# Fitting a nanobody to a rhamnosidase domain

How does a binder grip a surface that mixes aromatic rings, charged side chains and exposed backbone? Rings offer nonpolar packing, whereas polar groups that give up their water need well-placed partners in return. Our target, an alpha-L-rhamnosidase C-terminal domain-containing protein from Streptomyces, poses both problems at one site.

The target sequence, possibly a single domain of the protein, is: MRPGDAGYRPFTVRPDARTGVDWARTSIRTLRGRASVDWARSGDSLRLAVEVPVGAEAEVHVPAARRRDTTAPHWAEYVRSEPGHVVYRVPHGRWEFAAKAESG

The starting nanobody (VHH) is: EVQLVESGGGLVQPGGSLRLSCAASGYTVSNYPMGWYRQAPGKGREFVAAIFRSGGTNYADSVKGRFTISRDNSKNTVYLQMNSLRAEDTAVYYCAAPPPYSYSDLYWGQGTQVTVSS

Backbone model:
């Protein structure tokens, strides 16, 4: 399997942690395998787990105000910060992020 | 099959420099992230540096400004340039790559010893 073929693009993970629930799990089957997202909130903390199949990358939008409010895997590339999210890119594998809730 | 072979370790005085190489086969360094870890005696493996598919990099705080990771796609090789070496940098350095689901659990090299001693 060779990533980077014509038409290849990372899929986007963007949890909506504004809901009234404290956790969610979502998975989809892709042409490259299963991709999944689990997130859980506890107090002002958010944990986010992402599984990315072989041959894929993911762009992970972590709910946080600033990069320093996130904890990212060493294998996660910082891409940019946006209002309300910090964006990272990860290769295939299982990756965990943490974030401190936005103060306002 | 994936093989990662480190070289370039040795004995060096504090303040000195070394360049480590990781030659890869069965793994295209331009298509996947590659990294370096190290393990000092009596400690666990510690992240040192990564280079991503984009060419972007990430470094442990303890090595920022002193170490530089790079790659040469034509040689399928990743490098770690280590400058301003300190005694606490003494460790076995391992080249590392994320495992694909269709292969073995680990892509680690055999390691290369770096000793910083006055």
């Amino acid at each position: 399997m060779r990533p980077g073929d014509a038409g290849y693009r990372p899929f986007t993970v963007r949890p909506d942690a504004r809901t009234g629930v404290d956790w969610a799990r979502t998975s989809i089957r892709t042409l490259r395998g299963r991709a999944s997202v689990d997130w859980a909130r506890s107090g002002d903390s958010l944990r986010l787990a992402v599984e990315v199949p072989v041959g894929a990358e993911a762009e992970v939008h972590v709910p946080a105000a600033r990069r320093r409010d996130t904890t990212a895997p060493h294998w996660a590339e910082y891409v940019r910060s946006e209002p309300g999210h910090v964006v990272y890119r990860v290769p295939h594998g299982r990756w965990e992020f943490a974030a401190k809730a936005e103060s306002g | 099959e994936v093989q990662l072979v480190e070289s370039g370790g040795g004995l060096v005085q504090p303040g000195g420099s070394l360049r480590l190489s990781c030659a890869a086969s069965g793994y295209t360094v331009s298509n996947y992230p590659m990294g370096w870890y190290r393990q000092a005696p009596g400690k666990g493996r510690e992240f040192v540096a990564a280079i991503f598919r984009s060419g972007g990099t990430n470094y442990a705080d303890s090595v920022k400004g002193r170490f530089t990771i790079s790659r040469d796609n034509s040689k399928n090789t990743v490098y770690l340039q280590m400058n301003s070496l300190r005694a606490e940098d003494t460790a076995v350095y391992y080249c590392a790559a994320p495992p694909p689901y269709s292969y073995s659990d680990l892509y680690w090299g055999q390691g290369t010893q770096v000793t910083v001693s006055s």

Numbering runs sequentially along each chain and follows no antibody scheme. All structures and binding outcomes here are computational estimates, not measurements.

Initially, the binder's Pro33, Tyr37, Ala50, Phe52 and Pro98 surround the target's Trp75. Its CDR2 loop reaches the target's Glu57 and Glu77, while CDR1 and CDR3 meet at the target's His92. Each candidate is built from the current lead and compared with it.

## Around the target's Trp75 and Glu57

The first candidate combines Gly35→Ala in CDR1 with Asn58→Ser in CDR2, and predicted binding is essentially unchanged. The new methyl group rests against the target's Trp75, which glycine only grazes, but the shorter serine loses asparagine's hydrogen bond to the target's His74 backbone. The effects may cancel, or both may be small. The starting design remains the current lead.

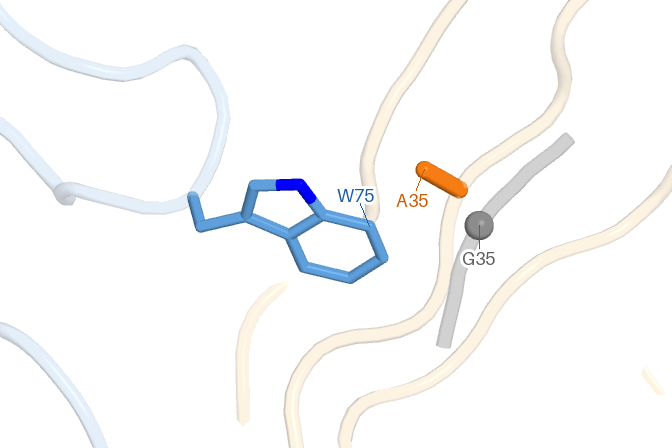
Gly35→Ala beside the target's Trp75, with the old side chain gray, the new one orange and target residues blue. Each close-up shows one of several predicted models, with close polar atoms joined by dashes; the text follows the consensus of the predictions, so the two can differ.

With Asn31→Thr and Met34→Val, both in CDR1, the modelled interface holds level. Neither residue at 31 has a steady partner, and valine, like methionine, only brushes the target's Trp75. The salt bridge from the binder's Arg53 to the target's Glu57 disappears without evident net cost. Neither mutation is kept.

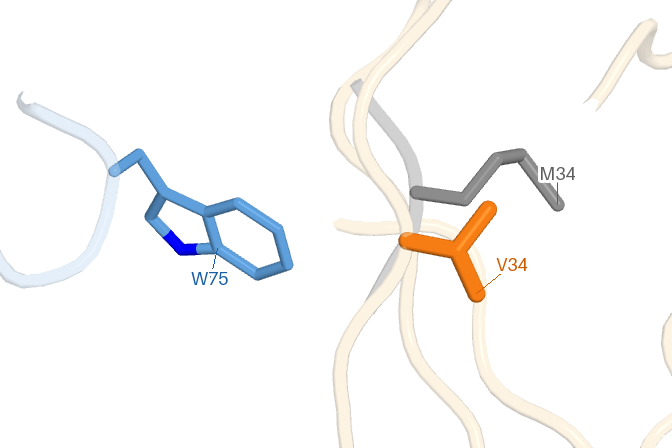
Met34→Val near the target's Trp75.

Arg53→His, in CDR2, is predicted to strengthen binding. Histidine replaces the salt bridge to the target's Glu57 with a hydrogen bond, and packs against that glutamate, Pro3 and Gly4. The binder's Asn31 also gains hydrogen bonds to the target's Arg2, Asp5 and Pro3 backbone. A compact ring seems to suit this N-terminal loop better than a long, flexible cation. This candidate becomes the current lead.

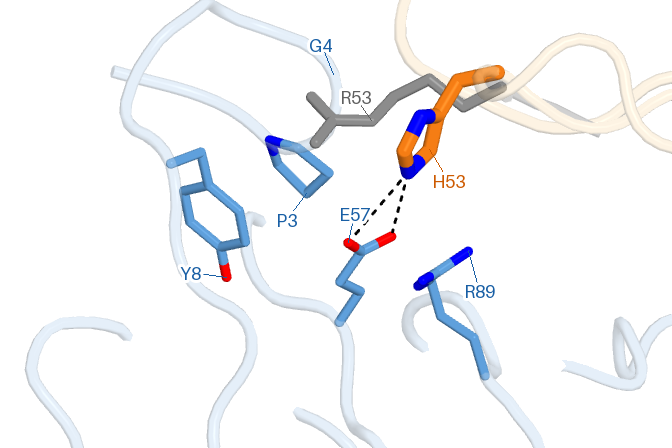
Arg53→His among the target's Pro3, Gly4, Tyr8, Glu57 and Arg89.

## CDR3 and its CDR1 neighbours

Pairing Met34→Val with Tyr103→Pro in CDR3 comes out ahead in the prediction. Valine again makes only glancing contact with the target's Trp75. Tyrosine packs on the target's Val52, Gly93 and Arg94 and hydrogen-bonds to the Val52 backbone, whereas proline keeps only the Arg94 contact. Elsewhere, the binder's Tyr32 gains packing on the target's Arg2 and Pro3, and the binder's Pro98 backbone bonds to the target's His92. Proline may favor a useful loop shape, although its effect is not isolated. Both mutations enter the current lead.

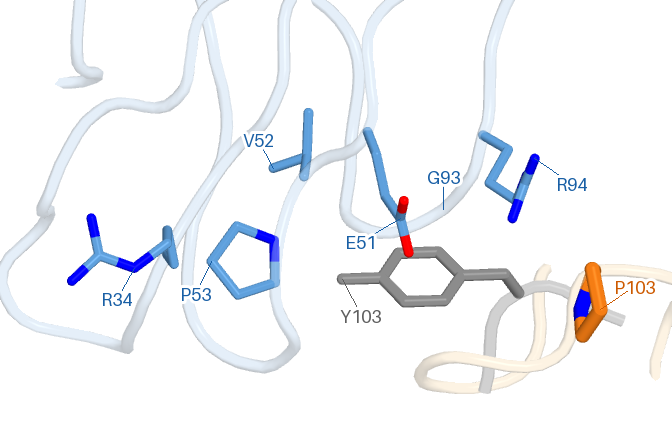
Tyr103→Pro with the target's Arg34, Glu51, Val52, Pro53, Gly93 and Arg94.

Pro100→Leu with Asp105→Gly, both in CDR3, is predicted to weaken binding. Proline's packing on the target's Val54 gives way to faint leucine contacts with Val54 and His92, while position 105 has no steady partner either way. The binder's Pro98 gains packing on the target's His92, but its Asn31 loses hold of the target's Arg2 and Pro3. Removing a proline and adding a glycine may loosen the loop. The pair is dropped.

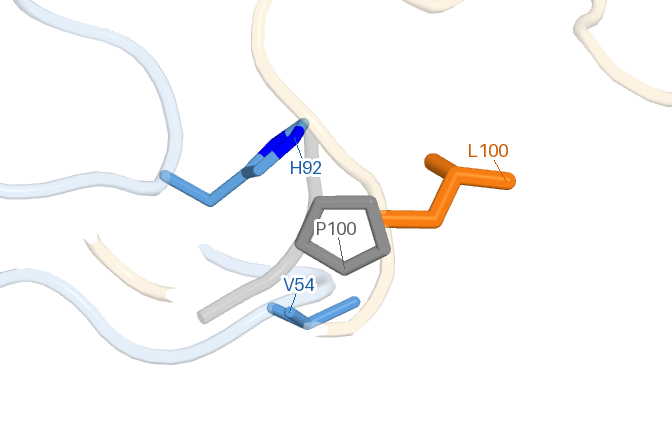
Pro100→Leu beside the target's Val54 and His92.

The modelled interface deteriorates sharply with Thr28→Gly in CDR1 and Ala96→Asp at the base of CDR3. Glycine gives up a light touch on the target's Arg2, and the binder's Asn31 and Tyr32 lose that arginine too. Aspartate presses on the target's Trp75, which alanine hardly reaches. Sheltering a carboxylate against an indole is plausibly costly, but either mutation could be responsible, and neither is kept.

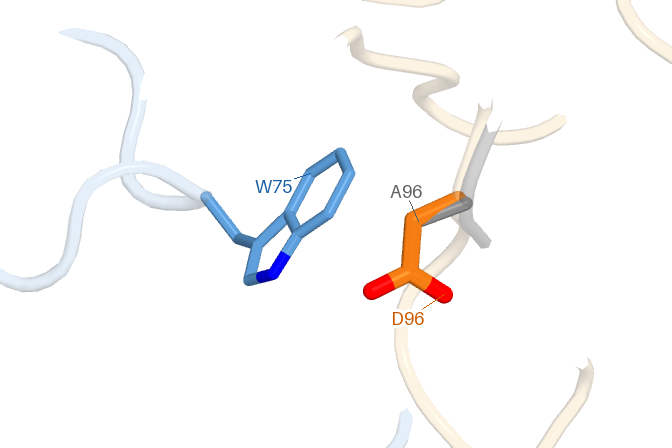
Ala96→Asp next to the target's Trp75.

Tyr32→Trp in CDR1 together with Pro100→His leaves predicted binding about where it was. Tryptophan retains tyrosine's packing on the target's Pro3 and His92, and trades Arg2 for Gly55 and Ala56. The new histidine lies against the target's His92 in place of Val54. Another aromatic ring thus appears acceptable at binder position 32, but the current lead stands.

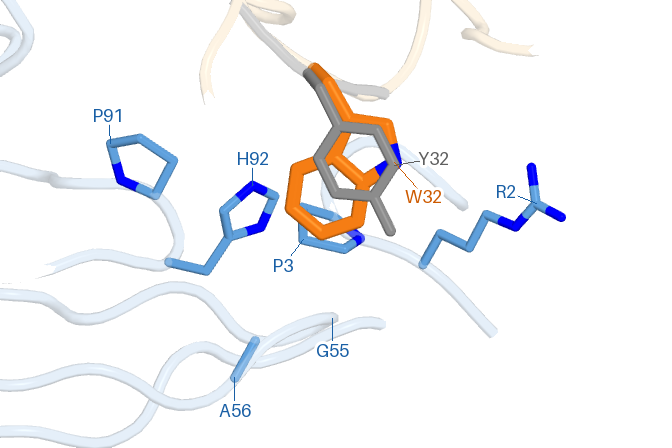
Tyr32→Trp among the target's Arg2, Pro3, Gly55, Ala56, Pro91 and His92.

Leu106→Gly, in CDR3, makes no appreciable difference to the prediction. Leucine's packing on the target's Trp75 vanishes, along with hydrogen bonds from the binder's Tyr37 to that tryptophan and from its Pro98 backbone to the target's His92. The contacts do not explain why these losses cost so little. Leucine stays.

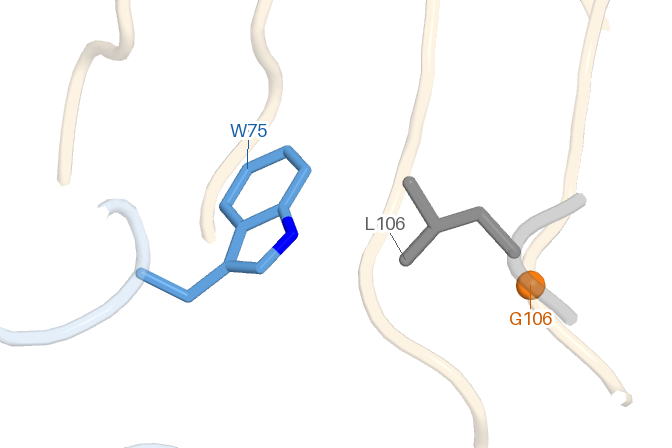
Leu106→Gly beside the target's Trp75.

The candidate carrying Pro99→Ser and Pro100→Leu in CDR3 is predicted to bind more tightly. Pro99 only skims the target's His92, whereas serine hydrogen-bonds to it through its own backbone, and leucine packs there in place of proline's contact with the target's Val54. The binder's Pro103 gains packing on the target's Glu51 and a backbone-to-backbone hydrogen bond with Arg94. Since Leu100 also appears in an unfavorable pair, its value probably depends on the surrounding loop. Both mutations join the current lead.

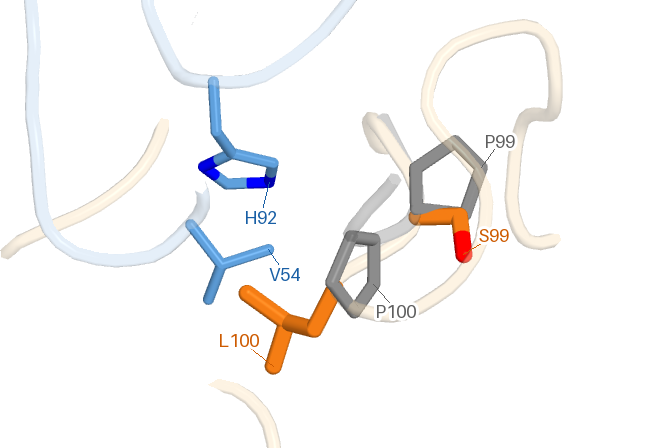
Pro99→Ser and Pro100→Leu with the target's Val54 and His92.

## CDR2 and the flanking loops

Phe52→Tyr, in CDR2, is predicted to diminish binding greatly. The ring still packs on the target's Trp75, Ala76 and Glu77, and tyrosine adds hydrogen bonds to the His74 and Ala76 backbone. However, the binder's Tyr32 loses the target's Pro3. Accommodating the hydroxyl may shift the binder or cost more in desolvation than the bonds repay. Phenylalanine is retained.

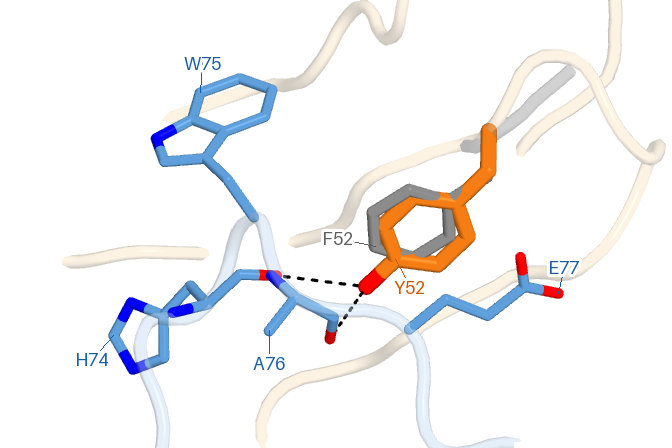
Phe52→Tyr against the target's His74, Trp75, Ala76 and Glu77.

Phe52→Leu with Ala96→Ile comes out far behind in the prediction. Leucine keeps the target's Glu77 and reaches Pro91, but abandons Trp75 and Ala76. Isoleucine packs on that tryptophan more closely than alanine, while the binder's Asn31 loses its hydrogen bonds to the target's N-terminal loop. A missing flat ring, crowding at 96, or both could explain this. The pair is discarded.

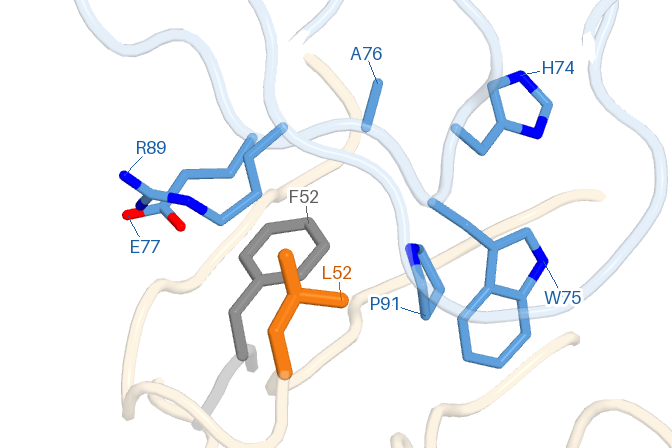
Phe52→Leu with the target's His74, Trp75, Ala76, Glu77, Arg89 and Pro91.

Combining Thr28→Ile and Tyr32→Ser in CDR1 is predicted to weaken binding severely. Isoleucine loses threonine's slight contact with the target's Arg2, and serine reaches neither Pro3 nor His92, both covered by tyrosine. The binder's Asn31 hydrogen bonds disappear again. Loss of the bridging ring is a likely contributor, though it is not tested alone. The current lead is unchanged.

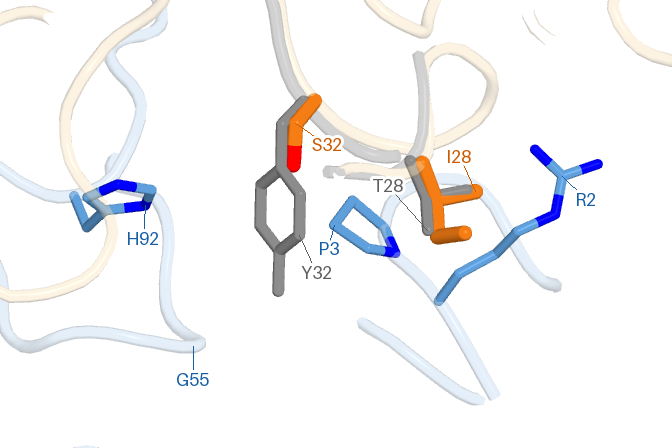
Thr28→Ile and Tyr32→Ser near the target's Arg2, Pro3, Gly55 and His92.

With Ser54→Asn in CDR2 and Pro103→Arg, the modelled interface deteriorates markedly. Asparagine loses serine's hydrogen bond to the target's Glu77, only grazing it and Arg89. Arginine forms a salt bridge with the target's Glu51 and preserves the backbone bond to Arg94, but loses proline's packing on Gly93 and Arg94. The binder's Tyr32 also lets go of the target's Pro3, and its Asn58 of the Ala76 backbone. The new charge pair apparently cannot compensate, and neither mutation is adopted.

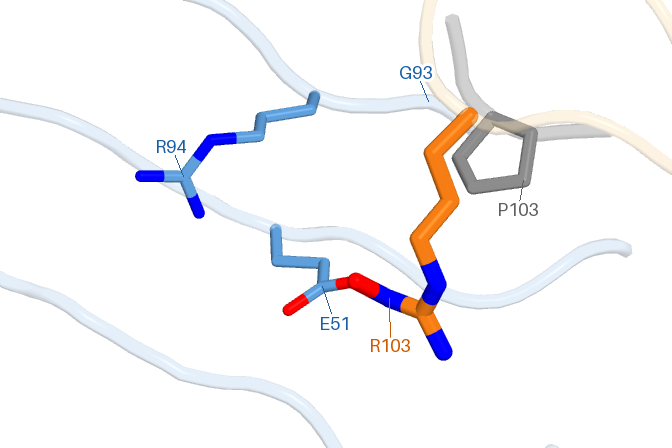
Pro103→Arg beside the target's Glu51, Gly93 and Arg94.

The candidate with Tyr32→Thr and His53→Ser is predicted to bind far more weakly. Threonine loses the target's Pro3 and scarcely meets His92. Serine still hydrogen-bonds to the target's Glu57 but lacks histidine's packing there and on Pro3 and Gly4. The binder's Ala96 settles onto the target's Trp75, yet the binder's Asn31 hydrogen bonds are lost. A polar contact alone seems unable to replace these rings, so both stay.

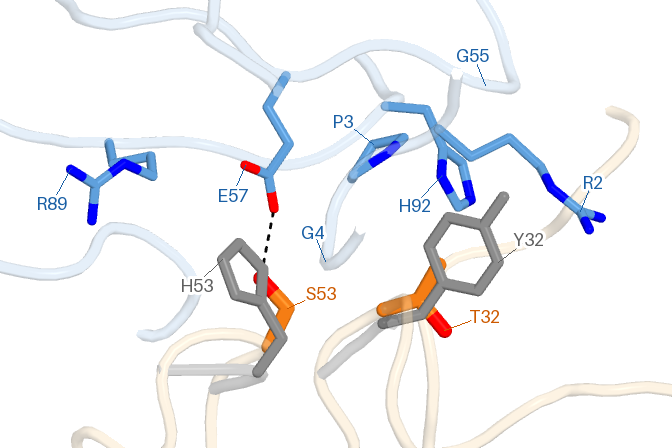
Tyr32→Thr and His53→Ser among the target's Arg2, Pro3, Gly4, Gly55, Glu57, Arg89 and His92.

Asn58→Phe falls far behind in the prediction. Asparagine hydrogen-bonds to the target's His74 and Ala76 backbone, which a phenyl ring cannot do. No reliable arrangement of the complex emerges, so the new contacts are unknown. Because serine is tolerated here in an earlier pair, bulk may matter more than the lost bonds. Asparagine remains.

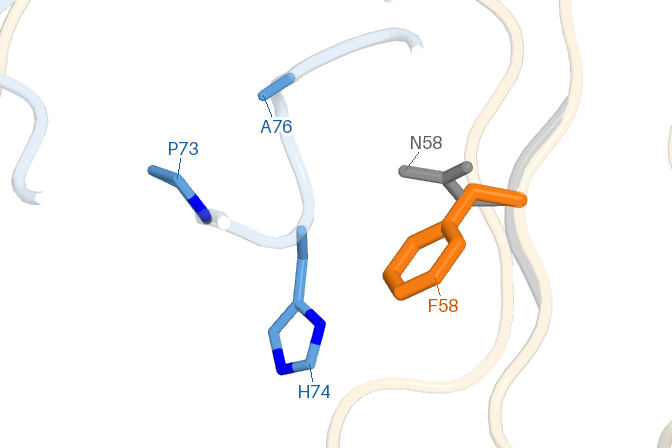
Asn58→Phe, laid onto the earlier design's pose, near the target's Pro73, His74 and Ala76.

Tyr27→Ser in CDR1 with Leu100→Glu is predicted to diminish binding substantially. Serine loses tyrosine's marginal contact with the target's His92, and glutamate only brushes Val54 and His92, giving up leucine's packing. The binder's Asn31 and Tyr32 lose the target's Arg2 and Pro3, respectively. An unpaired charge or a less supported CDR1 could be at fault. The pair is not kept.

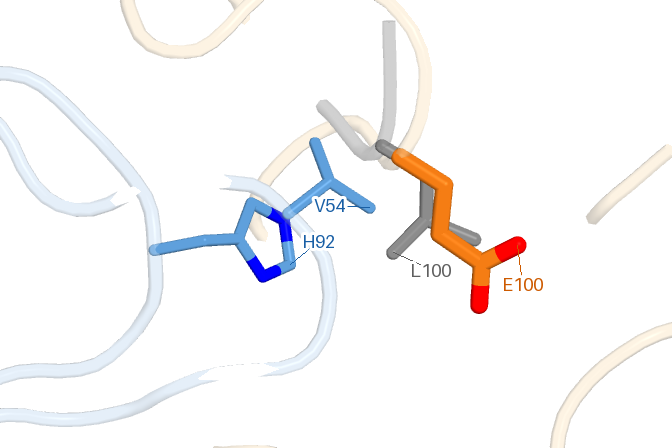
Leu100→Glu near the target's Val54 and His92.

Ser54→Val is predicted to bind much more weakly. Valine has no hydroxyl to offer the target's Glu77 and makes only passing contact with it and Arg89. The binder's Asn31 also loses the target's Arg2 and Pro3. Together with the asparagine candidate, this suggests that the position needs a small, precisely placed hydrogen-bond donor. Serine is retained.

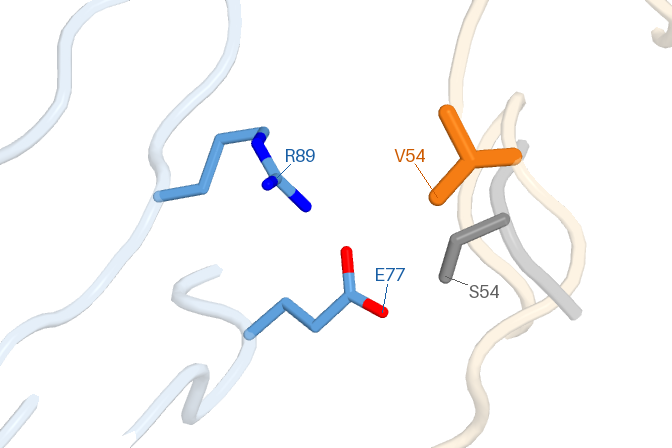
Ser54→Val beside the target's Glu77 and Arg89.

## The assembled interface

The best design carries Met34→Val, Arg53→His, Pro99→Ser, Pro100→Leu and Tyr103→Pro. It is predicted to bind far more tightly than the starting nanobody, and its interface is modelled with confidence.

Its sequence is: EVQLVESGGGLVQPGGSLRLSCAASGYTVSNYPVGWYRQAPGKGREFVAAIFHSGGTNYADSVKGRFTISRDNSKNTVYLQMNSLRAEDTAVYYCAAPSLYSPSDLYWGQGTQVTVSS

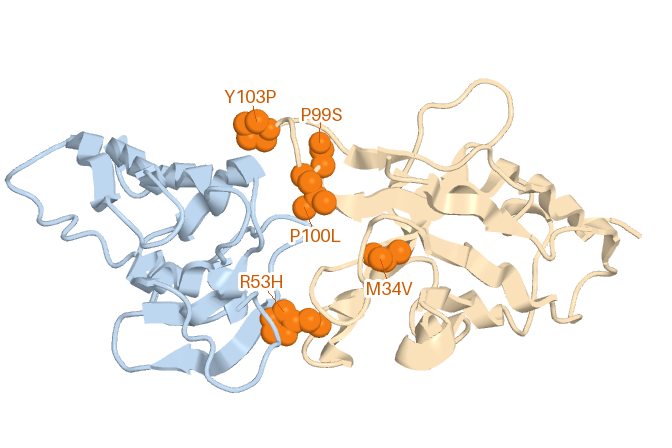
The final complex, with the target pale blue, the binder pale orange and side chains that differ from the start as orange spheres.

The predictions favor a largely nonpolar cradle for the target's Trp75, with phenylalanine at binder position 52 and probably a small residue at 96. At the target's N-terminal loop, they favor histidine at binder position 53 and an aromatic ring at 32 spanning the target's Pro3 and His92, with the binder's Asn31 supplying hydrogen bonds. The target's Glu77 is best served by serine at binder position 54, and the target's His74 backbone by a compact polar residue at 58. In CDR3, Ser99, Leu100 and Pro103 are favored in combination, offering packing and backbone bonds along the target's His92 to Arg94.

The modelled results argue against an added hydroxyl at binder position 52, valine at 54 and a bulky ring at 58. Less certainly, since these come from paired mutations, they discourage small residues at 32 and acidic ones at 96 or 100. An extra hydrogen bond or salt bridge is no guarantee of a predicted gain, especially when CDR1 loses its hold on the target's N-terminal loop.